Substitutions in a nanobody against a phage tail assembly protein

The target is a phage tail assembly protein from unclassified Anaerocolumna.

Target sequence: MNEKEMTTTETVTKVHVIQFKAPYLFECMEYKEIDLSGLDDLSTDDLLTAENMYLKTGGTSINPETTLLYSLILAHIASDKPFEFFGKLPAKEAMKIKKEVYRFFYGRV

Starting nanobody, numbered sequentially along the chain: QVQLQESGGGLVQAGGSLRLSCAKSGRDEVMLVDGWFRQAPGKEREFVAAIFEAFDFKNYADSVKGRFTILRDKGMNTAYLQMNSLEPEDTAVYYCAAWFMFRATRRVGLFWGQGTQVTVSS

Here is the predicted structure of the unmutated complex.
Amino acid sequence: MNEKEMTTTETVTKVHVIQFKAPYLFECMEYKEIDLSGLDDLSTDDLLTAENMYLKTGGTSINPETTLLYSLILAHIASDKPFEFFGKLPAKEAMKIKKEVYRFFYGRV
Amino acid sequence: QVQLQESGGGLVQAGGSLRLSCAKSGRDEVMLVDGWFRQAPGKEREFVAAIFEAFDFKNYADSVKGRFTILRDKGMNTAYLQMNSLEPEDTAVYYCAAWFMFRATRRVGLFWGQGTQVTVSS
């Protein structure tokens, strides 16, 4: 932990940034990462919206946050990326997003 | 203002086919999910099929798998429900639904059509 950044912004500035193993090409642009820091700004309404989309489209898990579909819905809501960005990700990168959403819900319980 | 209009319903014999259409309007909204639901007399509205635009991922209720196919035409901003091997228990009012994200606010909304009647006689 670097002491110069401890007291004011340390927990919010770099949290939820996922580094890709290799550059991801989307719409002729290269991406080396995705910033999911918007997870920290989600409201109750955002969570209920994601839950509603998941359940009303045939989702059956009692723990939606453990599913890939719910995780990608939240990642879309929490980022500046269009839904299409997530649809062609390499599988291992999509699984990092799923893990990050799971850690958002349970990582500090 | 997102508006959804269903068409293609009607009366059909058991074993027959129908194709429902859902025309959507909305210029500055981003389509996320197209869905079809139905409500039989005296029952709750139930899920039939959905397609996630970004993934071409389709999900179906167990009762319609293998008989119904959800389709979309992005150029016409239209979703379809192809219904084959229809049975009397498929009789219901069918509603299209769509989840949109508004570009300016990035808020997500769920919108419904008015419904179209499908009647399957034996």

Every structure and binding outcome here is a computed prediction, with no affinity measurement behind it.

Problem: How does the starting nanobody respond to F52I+F55W+D56N in CDR2?

Solution: This candidate is predicted to improve binding and becomes the current lead. W55 keeps the phenylalanine's contacts with target L72, F83, F86 and G87, adds L69 and I73, and hydrogen-bonds to the F83 backbone. Binder position 52 gives up target L69, which binder F57 now touches, while position 56 stays unengaged. The larger ring plausibly covers this hydrophobic patch better, though no substitution is isolated.

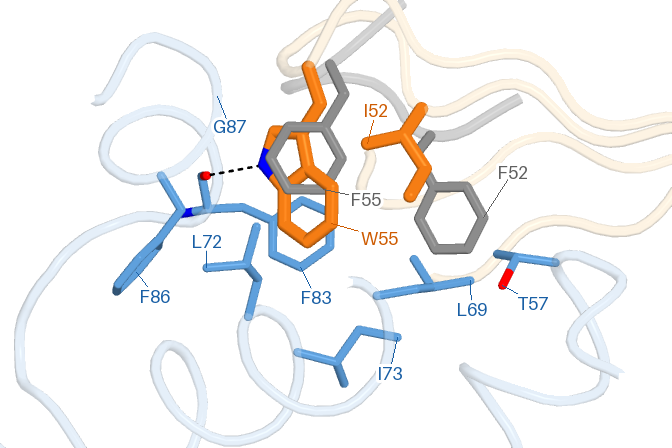
F55W and F52I with target T57, L69, I73 and F83, showing old side chains in gray, new ones in orange and target residues in blue. The close-ups each come from a single predicted structure, whose polar contacts are dashed; some don't hold up in repeat predictions, and the text doesn't count them.

Problem: What follows from V30S+I52M+R106Q, one substitution in each CDR?

Solution: The result is a predicted loss. In the current lead, I52 rests against target T57 and F83, V30 grazes target E84, and R106 has no stable partner. The candidate cannot be placed reliably, so its contacts offer no explanation.

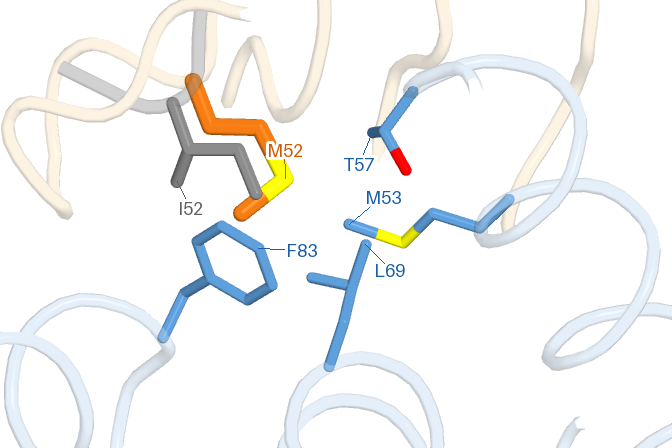
I52M with target M53, T57, L69 and F83.

Problem: What does V108I in CDR3 do?

Solution: It is predicted to boost binding greatly and is carried forward. Valine reaches only target T49, whereas isoleucine also meets M53 and I77, all in helices. One extra carbon probably fills a hydrophobic gap while preserving the branched shape. Binder F57 also picks up target T57.

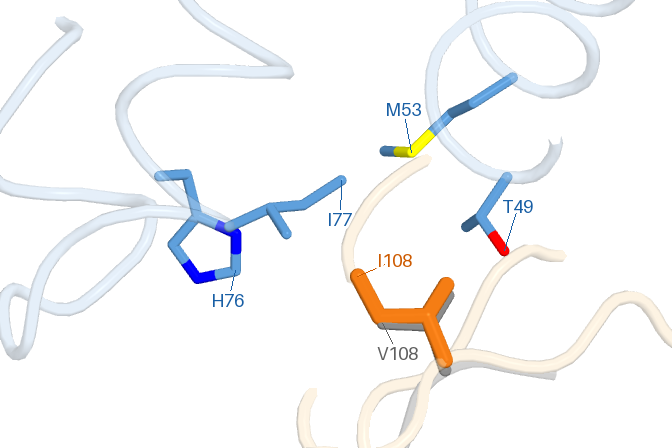
V108I with target T49, M53, H76 and I77.

Problem: How does R106P in CDR3 fare?

Solution: It is predicted to be deleterious and is dropped. In the current lead, R106 hydrogen-bonds to the backbone of target loop residue S79. Proline cannot donate a hydrogen bond and makes no lasting contact. A new contact between binder M101 and target H76 apparently fails to compensate.

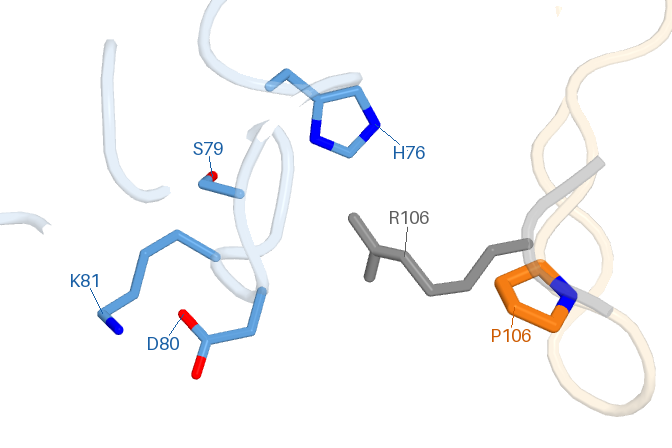
R106P with target H76, S79, D80 and K81.

Problem: What is the effect of L110F in CDR3?

Solution: It is predicted to be neutral, so L110 stays. Both side chains lie against target K56, and the ring finds no additional partner, suggesting that extra bulk adds little here.

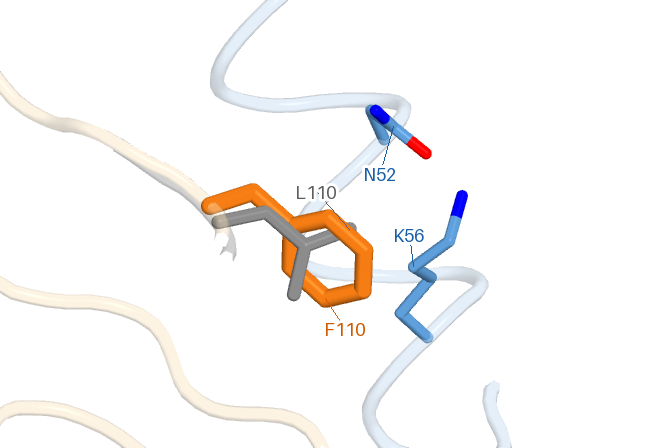
L110F with target N52 and K56.

Problem: Where does W55L+F57D+R106P, spanning CDR2 and CDR3, stand against the current lead?

Solution: It is far inferior by the score, with no dependable bound arrangement. It shrinks binder W55 on the hydrophobic patch, puts a charge where binder F57 meets target T57 and L69, and removes the arginine bonded to target S79. Each could contribute, and R106P is already unfavorable alone.

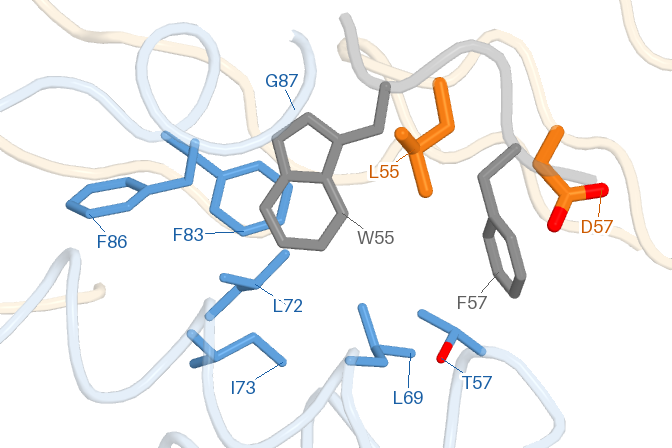
W55L and F57D with target T57, L69, L72 and F83.

Problem: What happens with R106M in CDR3?

Solution: It is predicted to impair binding, and arginine remains. Methionine loses the hydrogen bond to target S79 and gains nothing steady. Since a flexible chain falls short just as proline does, the missing polar group is a likely common cause.

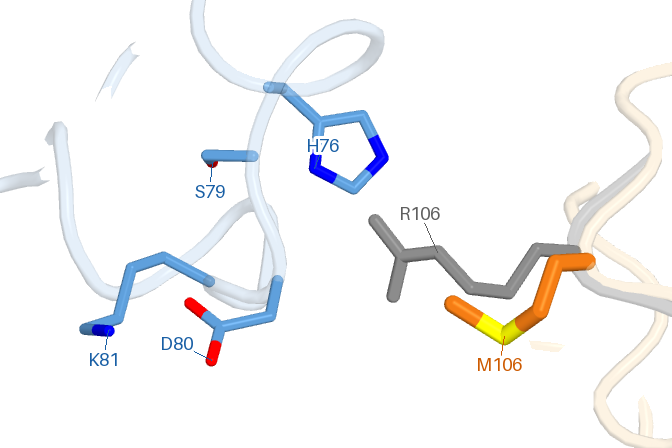
R106M with target H76, S79, D80 and K81.

Problem: How does L32M+V33I+F100L, in CDR1 and CDR3, compare?

Solution: It brings a predicted gain and becomes the current lead. I33 settles against target M53 and T57, which valine only brushes. M32 retains target M53 and F83, and position 100 has no steady contact before or after. Closer CDR1 packing may outweigh the contacts lost elsewhere, including binder I52 with target T57 and the hydrogen bond from binder N59 to target G58, but the credit belongs to the whole set.

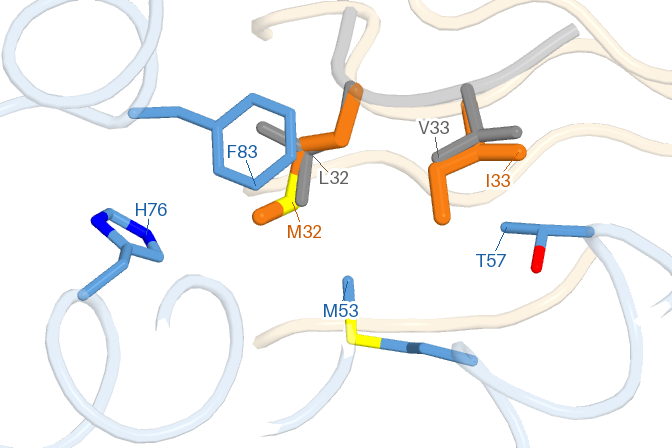
L32M and V33I with target M53, T57, H76 and F83.

Problem: What comes of F57L in CDR2?

Solution: This substitution is predicted to diminish binding and is not kept. Phenylalanine touches target L69, which the smaller leucine seems unable to reach. Binder F47, I52 and N59 recover contacts with target K56, T57 and G58, respectively, apparently without making up the difference.

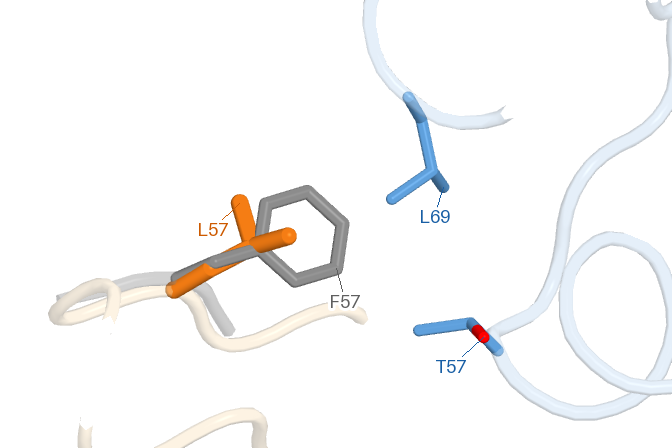
F57L with target T57 and L69.

Problem: How does the current lead respond to I33P+I52Y+N56I in CDR1 and CDR2?

Solution: A large predicted loss follows, and the candidate's placement is uncertain. The current lead's I33 covers target M53 and T57, its I52 meets target F83, and its N56 is free. Proline might distort CDR1 and tyrosine might crowd the interface, but neither idea is tested separately.

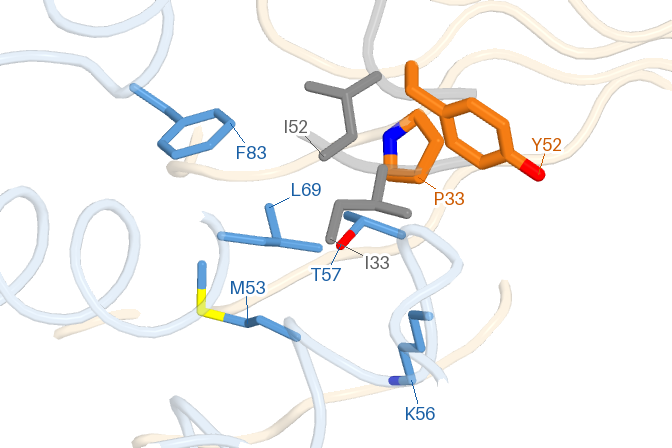
I52Y and I33P with target M53, T57, L69 and F83.

Problem: What does I52S+M101F+R106K do in CDR2 and CDR3?

Solution: It is predicted to impair binding severely. S52 only skims target F83, where isoleucine sits firmly, and K106 trades the hydrogen bond to target S79 for a glancing touch. F101 meets target H76 as methionine does. The weakened contacts are plausible causes, hinting that positive charge alone cannot replace arginine.

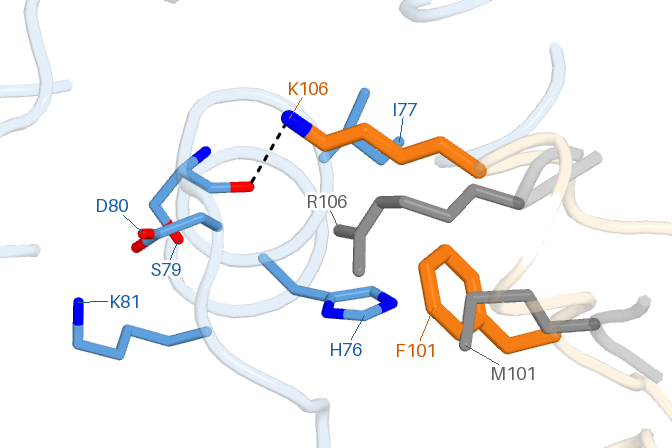
R106K and M101F with target H76, I77 and S79.

Problem: How does L110K in CDR3 turn out?

Solution: It is predicted to be strongly deleterious. Leucine now only brushes target N52 and K56, but lysine brings a positive charge close to that of K56. Repulsion is the likely reason, consistent with uncharged phenylalanine being tolerated here. Even a lightly engaged position can be costly to change.

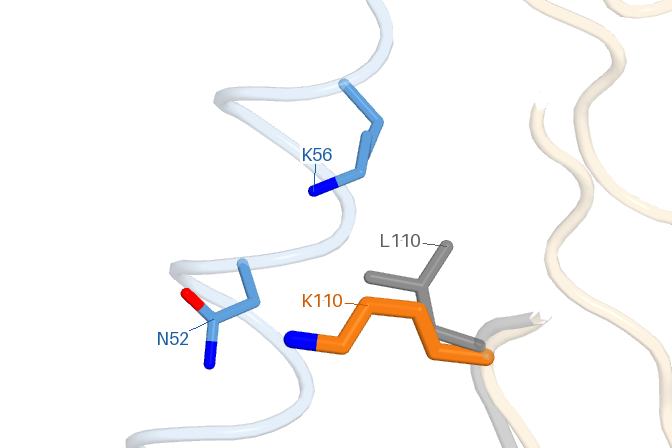
L110K with target N52 and K56.

Problem: What results from A54V in CDR2?

Solution: Predicted binding is about the same, and alanine stays. Valine keeps the contact with target E84 and adds F83. Binder M32, I52 and W55 already touch that ring, which may leave little to gain.

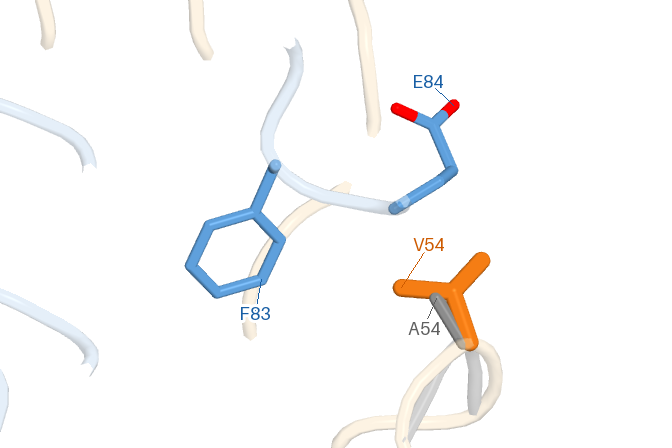
A54V with target F83 and E84.

Problem: Where does V30S+M32L+W55F, in CDR1 and CDR2, land?

Solution: It is roughly level by the score, so the current lead stands. S30 loses a faint contact with target E84, and L32 keeps target M53 and F83. F55 holds target L69, L72, F83 and G87 but loses I73, F86 and the backbone hydrogen bond, while binder A54 gains target F83. Tryptophan's extra contacts may therefore be dispensable, unless the other substitutions offset their loss.

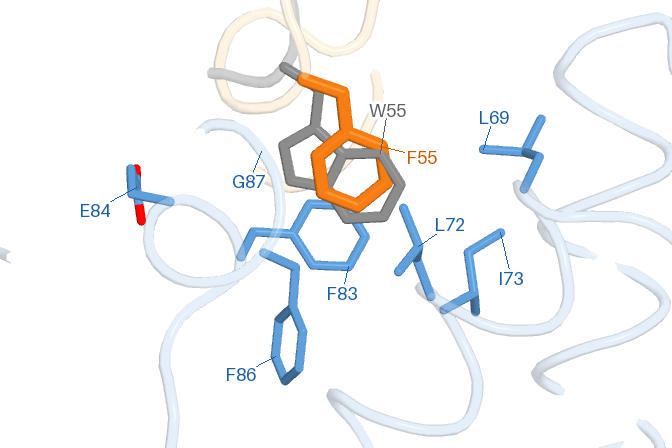
W55F with target L69, L72, I73, F83 and F86.

Problem: What is the outcome of I33N+A54P+W55Y in CDR1 and CDR2?

Solution: The combination is predicted to diminish binding sharply, and no trustworthy complex emerges. Polar asparagine replaces the isoleucine on target M53 and T57, proline constrains the backbone beside target E84, and tyrosine brings a hydroxyl to the position that covers the hydrophobic patch. Any of these might be responsible.

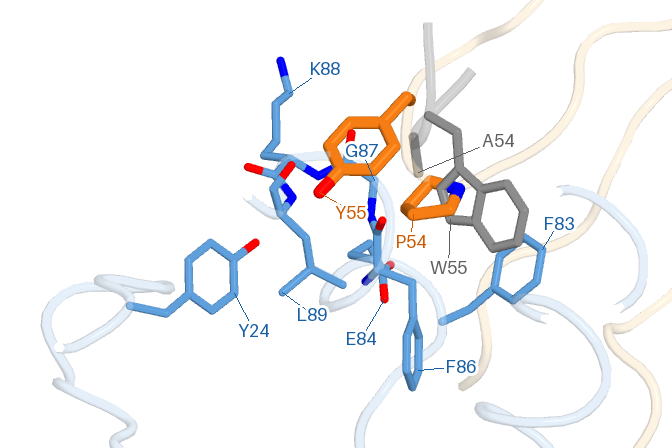
W55Y and A54P, overlaid on the current lead's pose, with target Y24, F83, E84 and F86.

Problem: How does A50L in CDR2 perform?

Solution: This single substitution gives a large predicted loss. Alanine sits against target T57, while the leucine candidate has no reliable placement. The space probably accommodates a methyl group and little more.

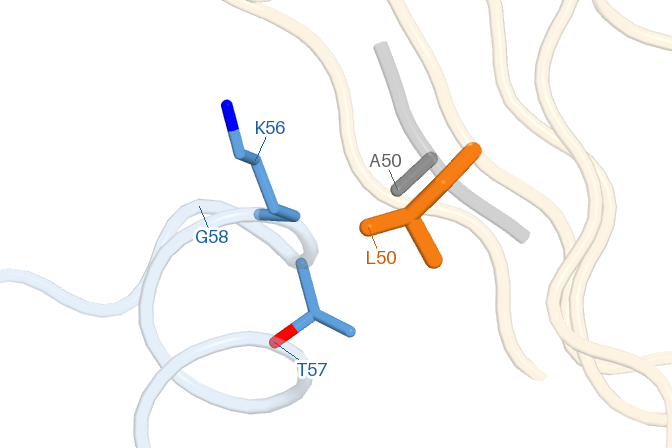
A50L with target K56, T57 and G58.

Problem: What happens with M31L+I33S+W55K in CDR1 and CDR2?

Solution: This candidate is far inferior by the score and is set aside, its binding geometry unresolved. Binder M31 has no steady contact to lose. Likelier causes are the small, polar serine replacing isoleucine at target M53 and T57, and the charged lysine replacing tryptophan among target L69, L72 and F83.

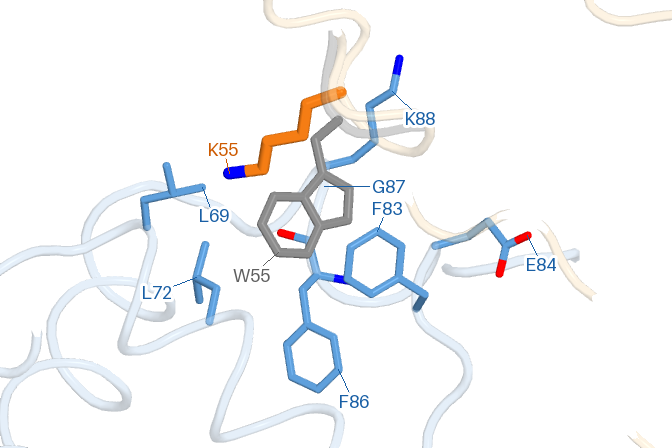
W55K, overlaid on the current lead's pose, with target L69, L72, F83 and F86.

The best design overall carries L32M+V33I+F52I+F55W+D56N+F100L+V108I. It is predicted to bind far better than the starting nanobody, and its interface is modelled with confidence.

Final sequence: QVQLQESGGGLVQAGGSLRLSCAKSGRDEVMMIDGWFRQAPGKEREFVAAIIEAWNFKNYADSVKGRFTILRDKGMNTAYLQMNSLEPEDTAVYYCAAWLMFRATRRIGLFWGQGTQVTVSS

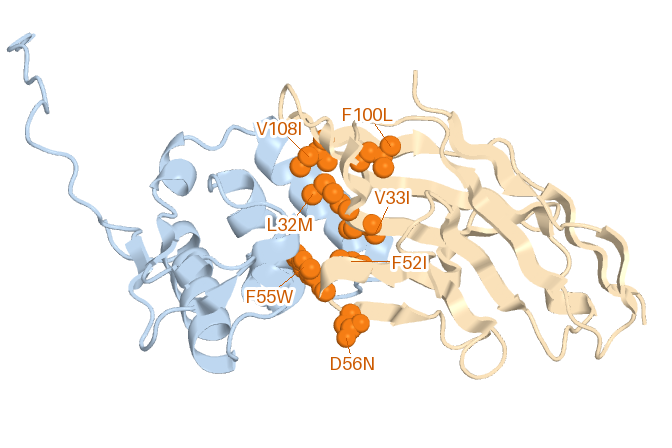
The whole final complex, with the target in pale blue, the binder in pale orange and side chains that differ from the start as orange spheres.

Against this target, the predictions favor well-fitted hydrophobic side chains on its helices. The clearest case is binder I108, reaching target T49, M53 and I77. They also favor an aromatic at binder position 55, tryptophan or perhaps phenylalanine, over target L69, L72 and F83, with binder F57 on target L69. Binder M32, I33 and I52 complete the nonpolar cover of target M53, T57 and F83, although their support comes only from combined substitutions. Binder position 106 does best with arginine, bonded to the target S79 backbone, and position 50 with a small alanine against target T57.

The predictions argue against bulk at binder position 50 and positive charge at position 110, near target K56. Less certainly, they disfavor proline or polar residues at binder position 33 and charges at 55 and 57. Extra hydrophobic bulk at binder positions 54 and 110 brings no predicted benefit.